The target was a DUF86 domain-containing protein from Myxococcota.

Target sequence: MVDSHLVEQRLASIRDRLARIDATLPPDRRAFLADRTIQEVVAFNLFLAFQEALDLAAHLIADAGWELPTTAREHFEVLERHAVLSPHVARSMAGCAGLRNLIAHTYGSVDLARLHDELPLGRDALLAFSAEIAAASGPTR

Starting minibinder sequence: MSEELRQFYSSPENIREFLARMSKLHGDDPEAILPSAKAVIEIFFPGDSPEDKAGSKQFSDIAQETADKIRQ

Structure prediction before any mutation:
Amino acid sequence: MVDSHLVEQRLASIRDRLARIDATLPPDRRAFLADRTIQEVVAFNLFLAFQEALDLAAHLIADAGWELPTTAREHFEVLERHAVLSPHVARSMAGCAGLRNLIAHTYGSVDLARLHDELPLGRDALLAFSAEIAAASGPTR
Amino acid sequence: MSEELRQFYSSPENIREFLARMSKLHGDDPEAILPSAKAVIEIFFPGDSPEDKAGSKQFSDIAQETADKIRQ
Repeated sequence: MVDSHLVEQRLASIRDRLARIDATLPPDRRAFLADRTIQEVVAFNLFLAFQEALDLAAHLIADAGWELPTTAREHFEVLERHAVLSPHVARSMAGCAGLRNLIAHTYGSVDLARLHDELPLGRDALLAFSAEIAAASGPTR
Repeated sequence: MSEELRQFYSSPENIREFLARMSKLHGDDPEAILPSAKAVIEIFFPGDSPEDKAGSKQFSDIAQETADKIRQ
């Protein structure tokens, strides 16, 4: 089985990033759209949380010797095929590719209203991913 | 918290499927079932609200049933 200490470390990092978002996010959409610093903190931490999840998925796949993914979406599809992720969680994580692409287009017009509106979906997908990876990787006893 | 994922983990059928999948991943070890359930409960049903308590209880009850069936 994969190194449980590494998995715990990566999951803690994801949770820390999501906690940073929660601590920064204002109660309403208008306040979010009015503050560039809040927007950057939220976008940056969400992007990095997703990248941590993707890196962890890639590590688990390589360590298990499973089919090597070529896209972000495929990482979660491989984990689903091997029963690590439920179909629903895998689809939710694959859907985060759109949110990640929204963030990555920093030089174009960023639809900050969409970022705000889709943030709960991304956050919850990352939390569900974390729960299922923790369960699949085994207890730390 | 997204209602979509809380609703997903509130379905007895989805809970049973999740726990069956974790059982298979852990070599049908009944002692892995409750920790697997707790991993989800801690994230999606962590509080003391009536809804969180109901979700946590449902998940825990099904986890106990699942573990008991494996032990038979």

Every structure and change in binding described here was predicted by computation, and none was measured.

## Mutant 1: Arg21Tyr

When Arg21Tyr was applied to the binder, predicted binding fell sharply against the starting design, the first reference. Arg21, in the binder's second helix, had formed a salt bridge with target Glu132, hydrogen-bonded to the backbone of target loop residues Ala83 and Val84, and rested against Ala83 and Ser86. The mutant could not be placed reliably. Tyrosine lacks arginine's positive charge and branched set of hydrogen-bond donors, so it probably could not sustain that network.

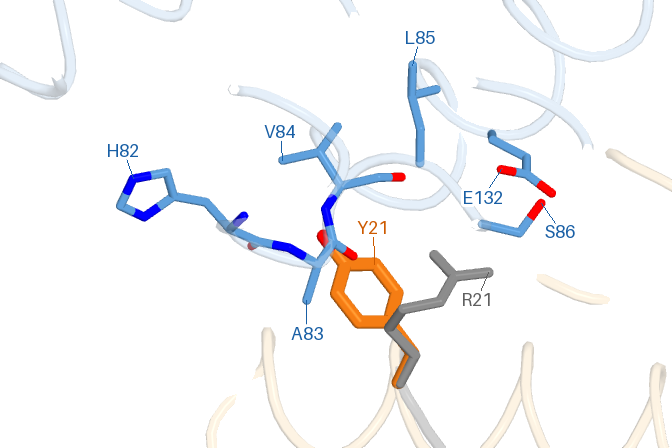
Arg21Tyr laid onto the reference pose, with the old side chain gray, the new one orange, and target residues including Ala83, Val84 and Glu132 blue. Dashes in these pictures mark polar contacts in a single prediction; some don't hold up in repeat predictions, and the text doesn't count them.

## Mutant 2: Met22Arg

For this binder, Met22Arg was predicted to hinder binding severely. Met22, also in the second helix, had lain against target Ala135 and Ala136, and the arginine mutant had no dependable bound structure. Alanines offer a charged group no partner, so this patch plausibly suited methionine's flexible, nonpolar chain better.

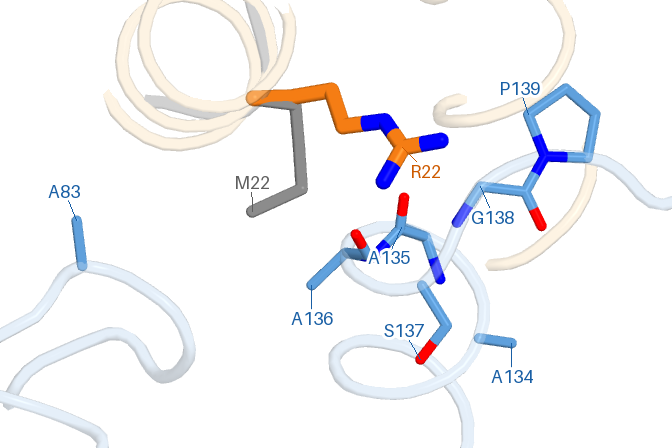
Met22Arg laid onto the reference pose, near target Ala135 and Ala136.

## Mutant 3: Ile33Val

Once Ile33Val was in the sequence, predicted affinity was higher, and this mutant became the reference. Neither side chain at this third-helix position made lasting contact with the target, but binder Ala39 newly met target Ala134. Removing a methyl group may have let the helix settle differently, although the contacts did not establish a cause.

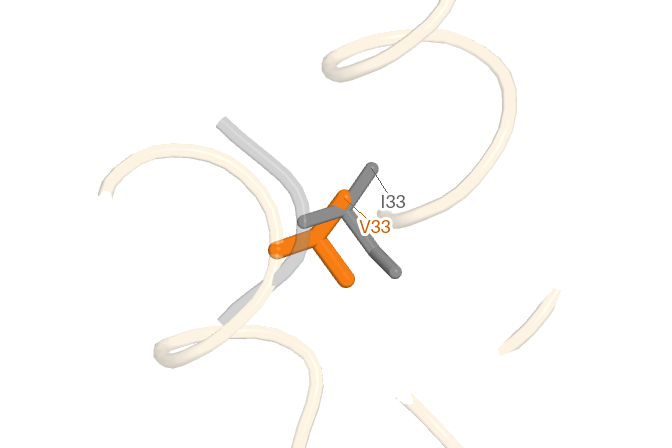
Ile33Val, with no target residue close enough to be drawn.

## Mutant 4: Phe8Tyr

With Phe8Tyr, the modelled complex seemed about as tightly bound as the reference, and phenylalanine was kept. Both rings, in the binder's first helix, leaned on target His88. Tyrosine's hydroxyl found no hydrogen-bond partner on the target, suggesting that the shared aromatic ring did the work.

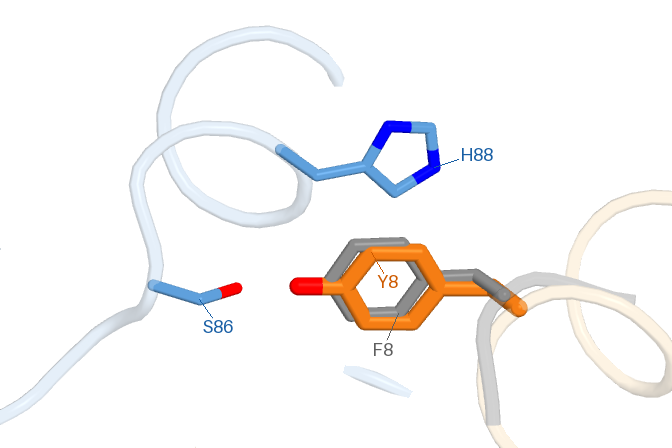
Phe8Tyr beside target Ser86 and His88.

## Mutant 5: Leu25Val

The next substitution, Leu25Val, gave a binder predicted to be looser than the reference. From the binder's second helix, leucine and valine both touched target Ala83 and Ala136, so the contact partners alone did not explain the loss. Valine is shorter and less favorable in helices, and either property could have mattered.

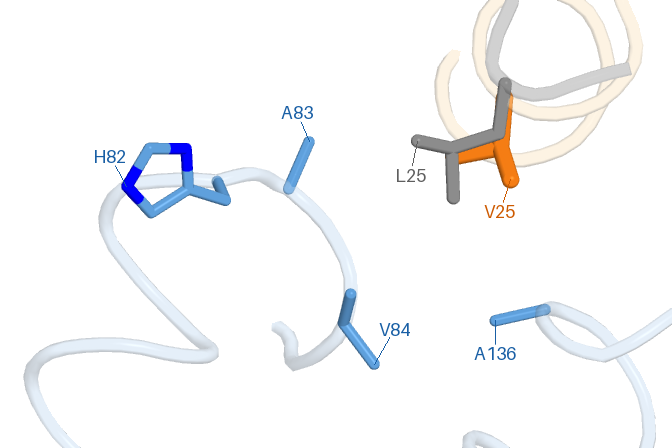
Leu25Val near target Ala83 and Ala136.

## Mutant 6: Ser2Ala

In the case of Ser2Ala, predicted affinity decreased. Ser2, in the loop at the binder's N-terminus, had hydrogen-bonded to target Asp124 through both backbone and side chain. Alanine only grazed that residue, and binder Phe8 also lost touch with target His88. A hydroxyl is a good partner for a carboxylate, and removing it probably loosened this end of the binder.

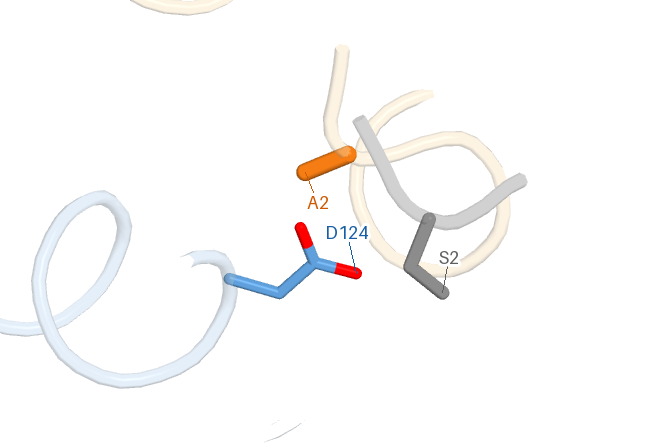
Ser2Ala beside target Asp124.

## Mutant 7: Pro35Asp

When Pro35Asp was introduced, predicted binding went down. Aspartate, like the proline it replaced in the binder's third helix, sat against target loop residue Pro139. Binder His26 and Ser36 gained contacts with target Ala136 and Ala135, respectively, while binder Leu25 lost target Ala83. A carboxylate was probably a poor match for the nonpolar ring of Pro139.

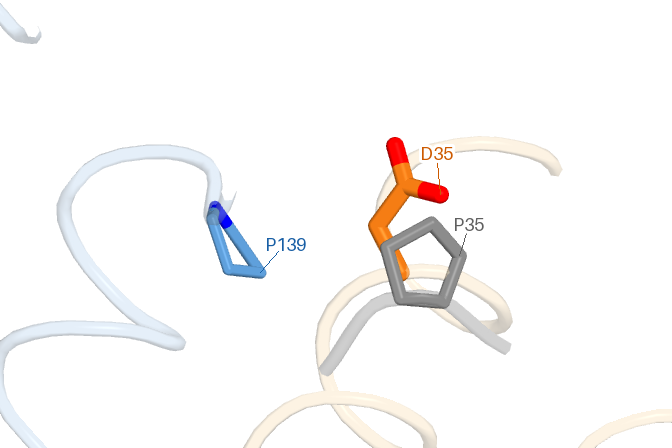
Pro35Asp beside target Pro139.

## Mutant 8: Arg21Gln

Arg21Gln was predicted to hinder binding greatly, and the mutant's position on the target was uncertain. Glutamine can donate hydrogen bonds, but it is shorter than arginine and neutral. Polarity alone was apparently not enough to link the backbone of target Ala83 and Val84 with the charge of target Glu132.

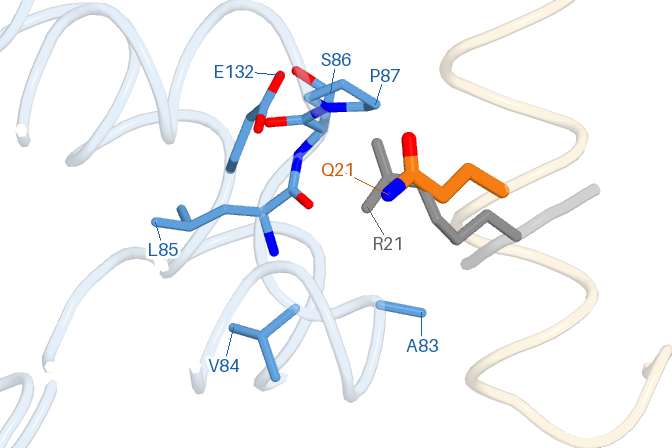
Arg21Gln near target Ala83, Val84, Ser86 and Glu132.

## Mutant 9: Ser36Ala

Once Ser36Ala was in place, predicted affinity was lower. Ser36, in the binder's third helix, had only brushed target Ala135. Alanine sat more firmly against it, but binder Leu25 lost its contact with target Ala83. The local gain may have come at the expense of fit elsewhere, which illustrated why a substitution has to be judged across the whole interface.

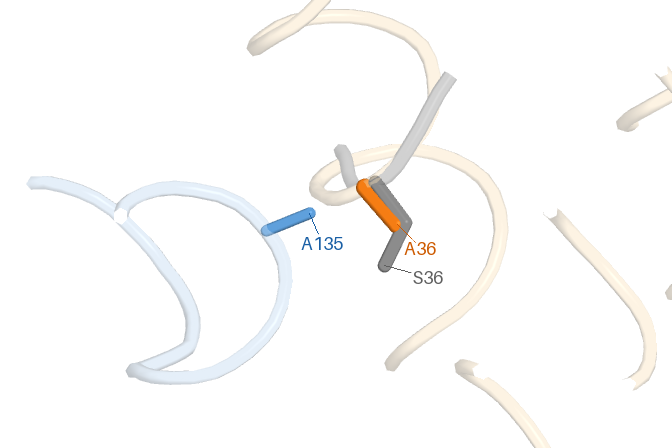
Ser36Ala beside target Ala135.

## Mutant 10: Ile43Leu

With Ile43Leu, the modelled complex seemed more loosely bound. Ile43, in the binder's third helix, had nestled against Leu127, Ser130 and Ala131 on a target helix, whereas the leucine mutant gave no trustworthy placement. The two side chains have the same size and similar hydrophobicity but branch at different carbons, so shape probably mattered here.

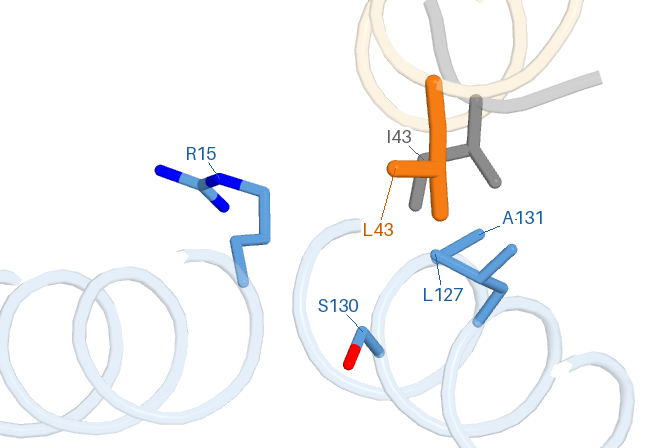
Ile43Leu near target Leu127, Ser130 and Ala131.

## Mutant 11: Arg21Leu

Testing Arg21Leu yielded a binder predicted to be far looser than the reference, with no well-defined binding geometry. Leucine could in principle mimic the nonpolar stem of arginine. Its side chain could neither pair with target Glu132 nor hydrogen-bond to the target loop, which suggested that arginine supplied much more than bulk.

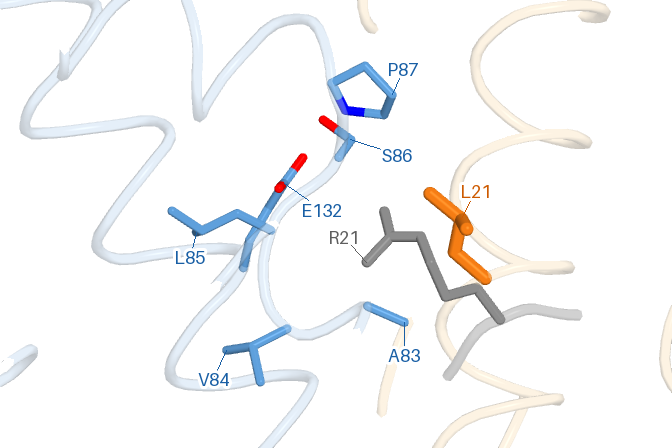
Arg21Leu near target Ala83, Val84, Ser86 and Glu132.

## Mutant 12: Pro35Leu

In the case of Pro35Leu, predicted affinity dropped steeply. Binder Pro35 had rested on target Pro139, and the leucine mutant could not be positioned with confidence. Since leucine is nonpolar, the charge of the earlier aspartate could not account for both losses. Both replacements project farther than proline, so limited room was a plausible common cause.

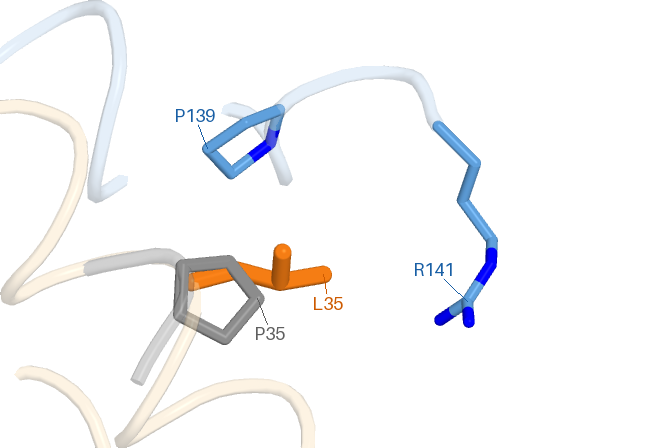
Pro35Leu near target Pro139 and Arg141.

## Mutant 13: Arg21Glu

When Arg21Glu was applied, predicted binding went far down, and no reliable complex emerged. Glutamate would bring a negative charge toward target Glu132, and it cannot donate hydrogen bonds to the target loop's backbone carbonyls. Aromatic, neutral polar, aliphatic and acidic replacements had now all fared badly, pointing to a need for arginine's combination of reach, donors and positive charge.

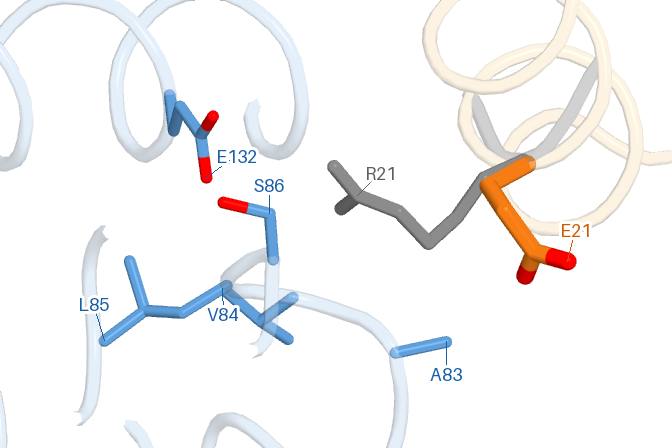
Arg21Glu laid onto the reference pose, near target Ala83, Val84 and Glu132.

## Mutant 14: Phe44Ile

For this binder, Phe44Ile was predicted to help binding greatly, and the mutant became the reference, carrying Ile33Val with it. Phe44, in the binder's third helix, had pressed against target Leu127 and Ala128, while isoleucine only skimmed Leu127 and Ala131.

The gains lay elsewhere. Binder Leu5 reached target Leu127, binder Tyr9 reached target Ala128, and binder His26 reached target Ala136. Binder Ser2 gave up its close packing with target Asp124 but kept its hydrogen bonds. The bulky ring may have been holding the binder's first helix away from the very residues that Leu5 and Tyr9 now covered.

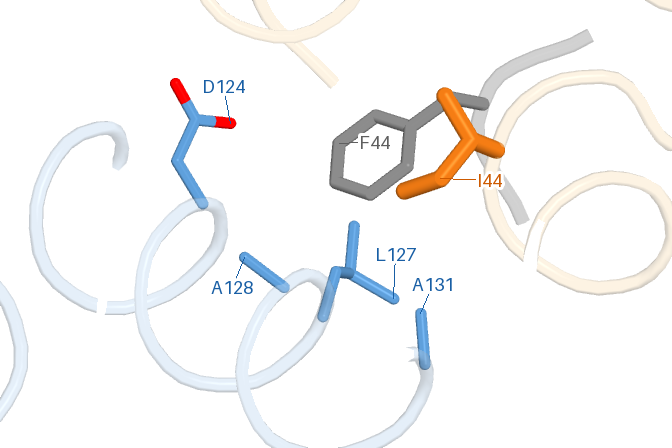
Phe44Ile near target Asp124, Leu127, Ala128 and Ala131.

## Mutant 15: Met22Leu

Once Met22Leu was in the sequence, predicted affinity was much lower than that of the new reference. Leucine still touched target Ala135 and Ala136, but the binder's third helix changed its contacts. Its Ser36 met target Ala135 and hydrogen-bonded to that residue's backbone, its Val40 met target Ala131, and its Ala39 lost Ala135. These exchanges did not readily explain so large a loss. Taken with the arginine result, it suggested a need for a side chain both nonpolar and unbranched.

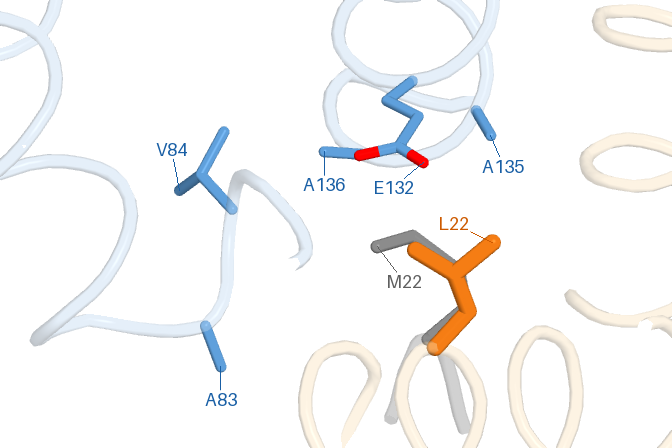
Met22Leu near target Glu132, Ala135 and Ala136.

## Mutant 16: Pro35Ala

With Pro35Ala, the modelled complex seemed about as tightly bound, and the reference kept its proline. Alanine preserved the contact with target Pro139. Binder Ser36 also settled against target Ala135 and hydrogen-bonded to its backbone, without a net benefit. Alongside the aspartate and leucine mutants, this suggested that position 35 needed a compact, uncharged residue, though not necessarily proline's ring.

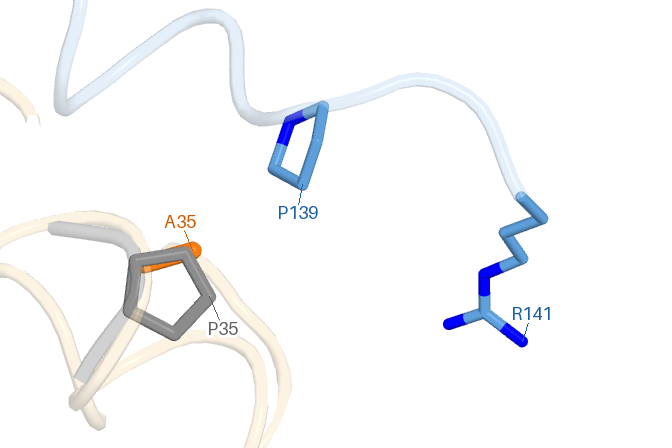
Pro35Ala near target Pro139 and Arg141.

## Mutant 17: Ala39Leu

The Ala39Leu substitution produced a binder predicted to be much looser than the reference. Ala39, in the binder's third helix, had fitted against target Ala134 and Ala135, and leucine retained only Ala134. Binder Val40 gained contact with target Ala131, but binder His26 lost target Ala136. Alanines facing each other allow helices to approach closely, and the larger side chain probably acted as a wedge.

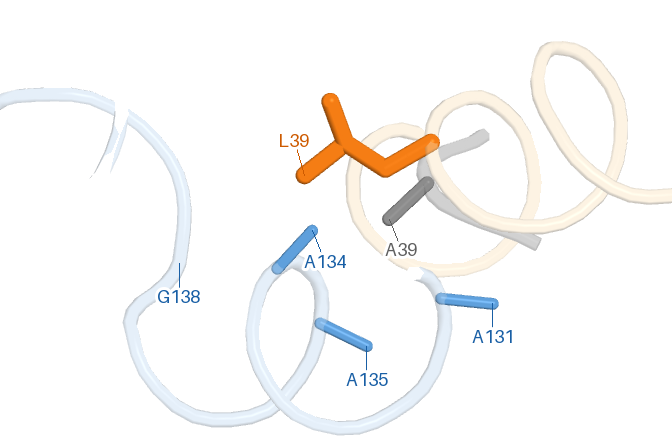
Ala39Leu near target Ala131, Ala134 and Ala135.

## Mutant 18: Val40Met

In the case of Val40Met, predicted affinity decreased sharply. Valine, in the binder's third helix, had scarcely reached target Ala131, and methionine made fuller contact. However, binder Ser2 lost its backbone hydrogen bond to target Asp124 despite sitting against it, binder Leu5 traded Asp124 for target Ala128, and binder Phe8 left target His88. Binder Glu4 also came close to the like-charged Asp124. The longer side chain apparently improved its own contact while unsettling the binder's N-terminal end.

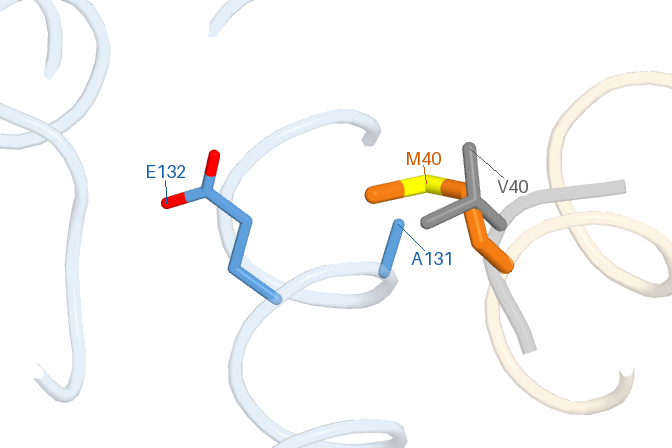
Val40Met near target Ala131 and Glu132.

## The final design

The best design overall combined Ile33Val and Phe44Ile. It was predicted to bind far better than the starting design, and its interface was modelled with confidence.

Final sequence: MSEELRQFYSSPENIREFLARMSKLHGDDPEAVLPSAKAVIEIIFPGDSPEDKAGSKQFSDIAQETADKIRQ

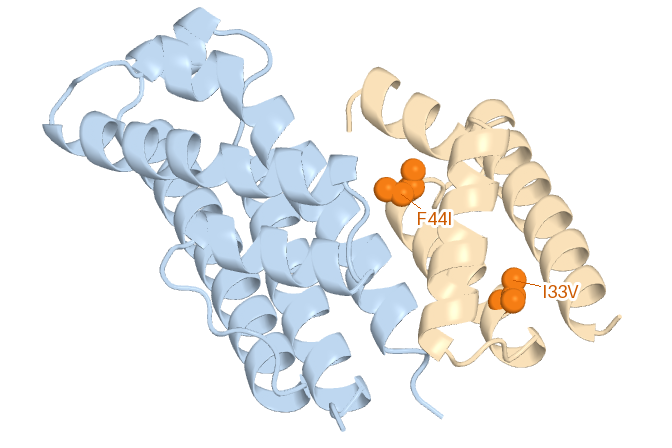
The whole final complex, with the target pale blue, the binder pale orange, and the substituted side chains Val33 and Ile44 as orange spheres.

The predictions favored a binder that lay close along the target's alanine-rich helix and held on through well-placed polar groups. Binder Arg21 tolerated none of the replacements tried, probably because it joined target Glu132 to the backbone of Ala83 and Val84. Serine was preferred to alanine at binder position 2, opposite target Asp124. Binder Tyr9 and His26 added hydrogen bonds to target Glu132 and the Ala135 backbone, though neither was varied.

For the nonpolar surface, the predictions favored particular shapes: methionine at binder position 22 against target Ala135 and Ala136, leucine at 25 against Ala136, and isoleucine at 43 against Leu127, Ser130 and Ala131. Either phenylalanine or tyrosine served at binder position 8, beside target His88. Binder Met1, Leu5 and Phe18 also contributed contacts but went untested.

Along the binder's third helix, the predictions mostly favored modest size, with valine at 33, proline or alanine at 35, serine at 36, alanine at 39, valine at 40 and isoleucine at 44. They argued against added bulk at 35, 39 and 40, against charge facing the target's alanine patch or Pro139, and against any local contact gained at the expense of the surrounding interface.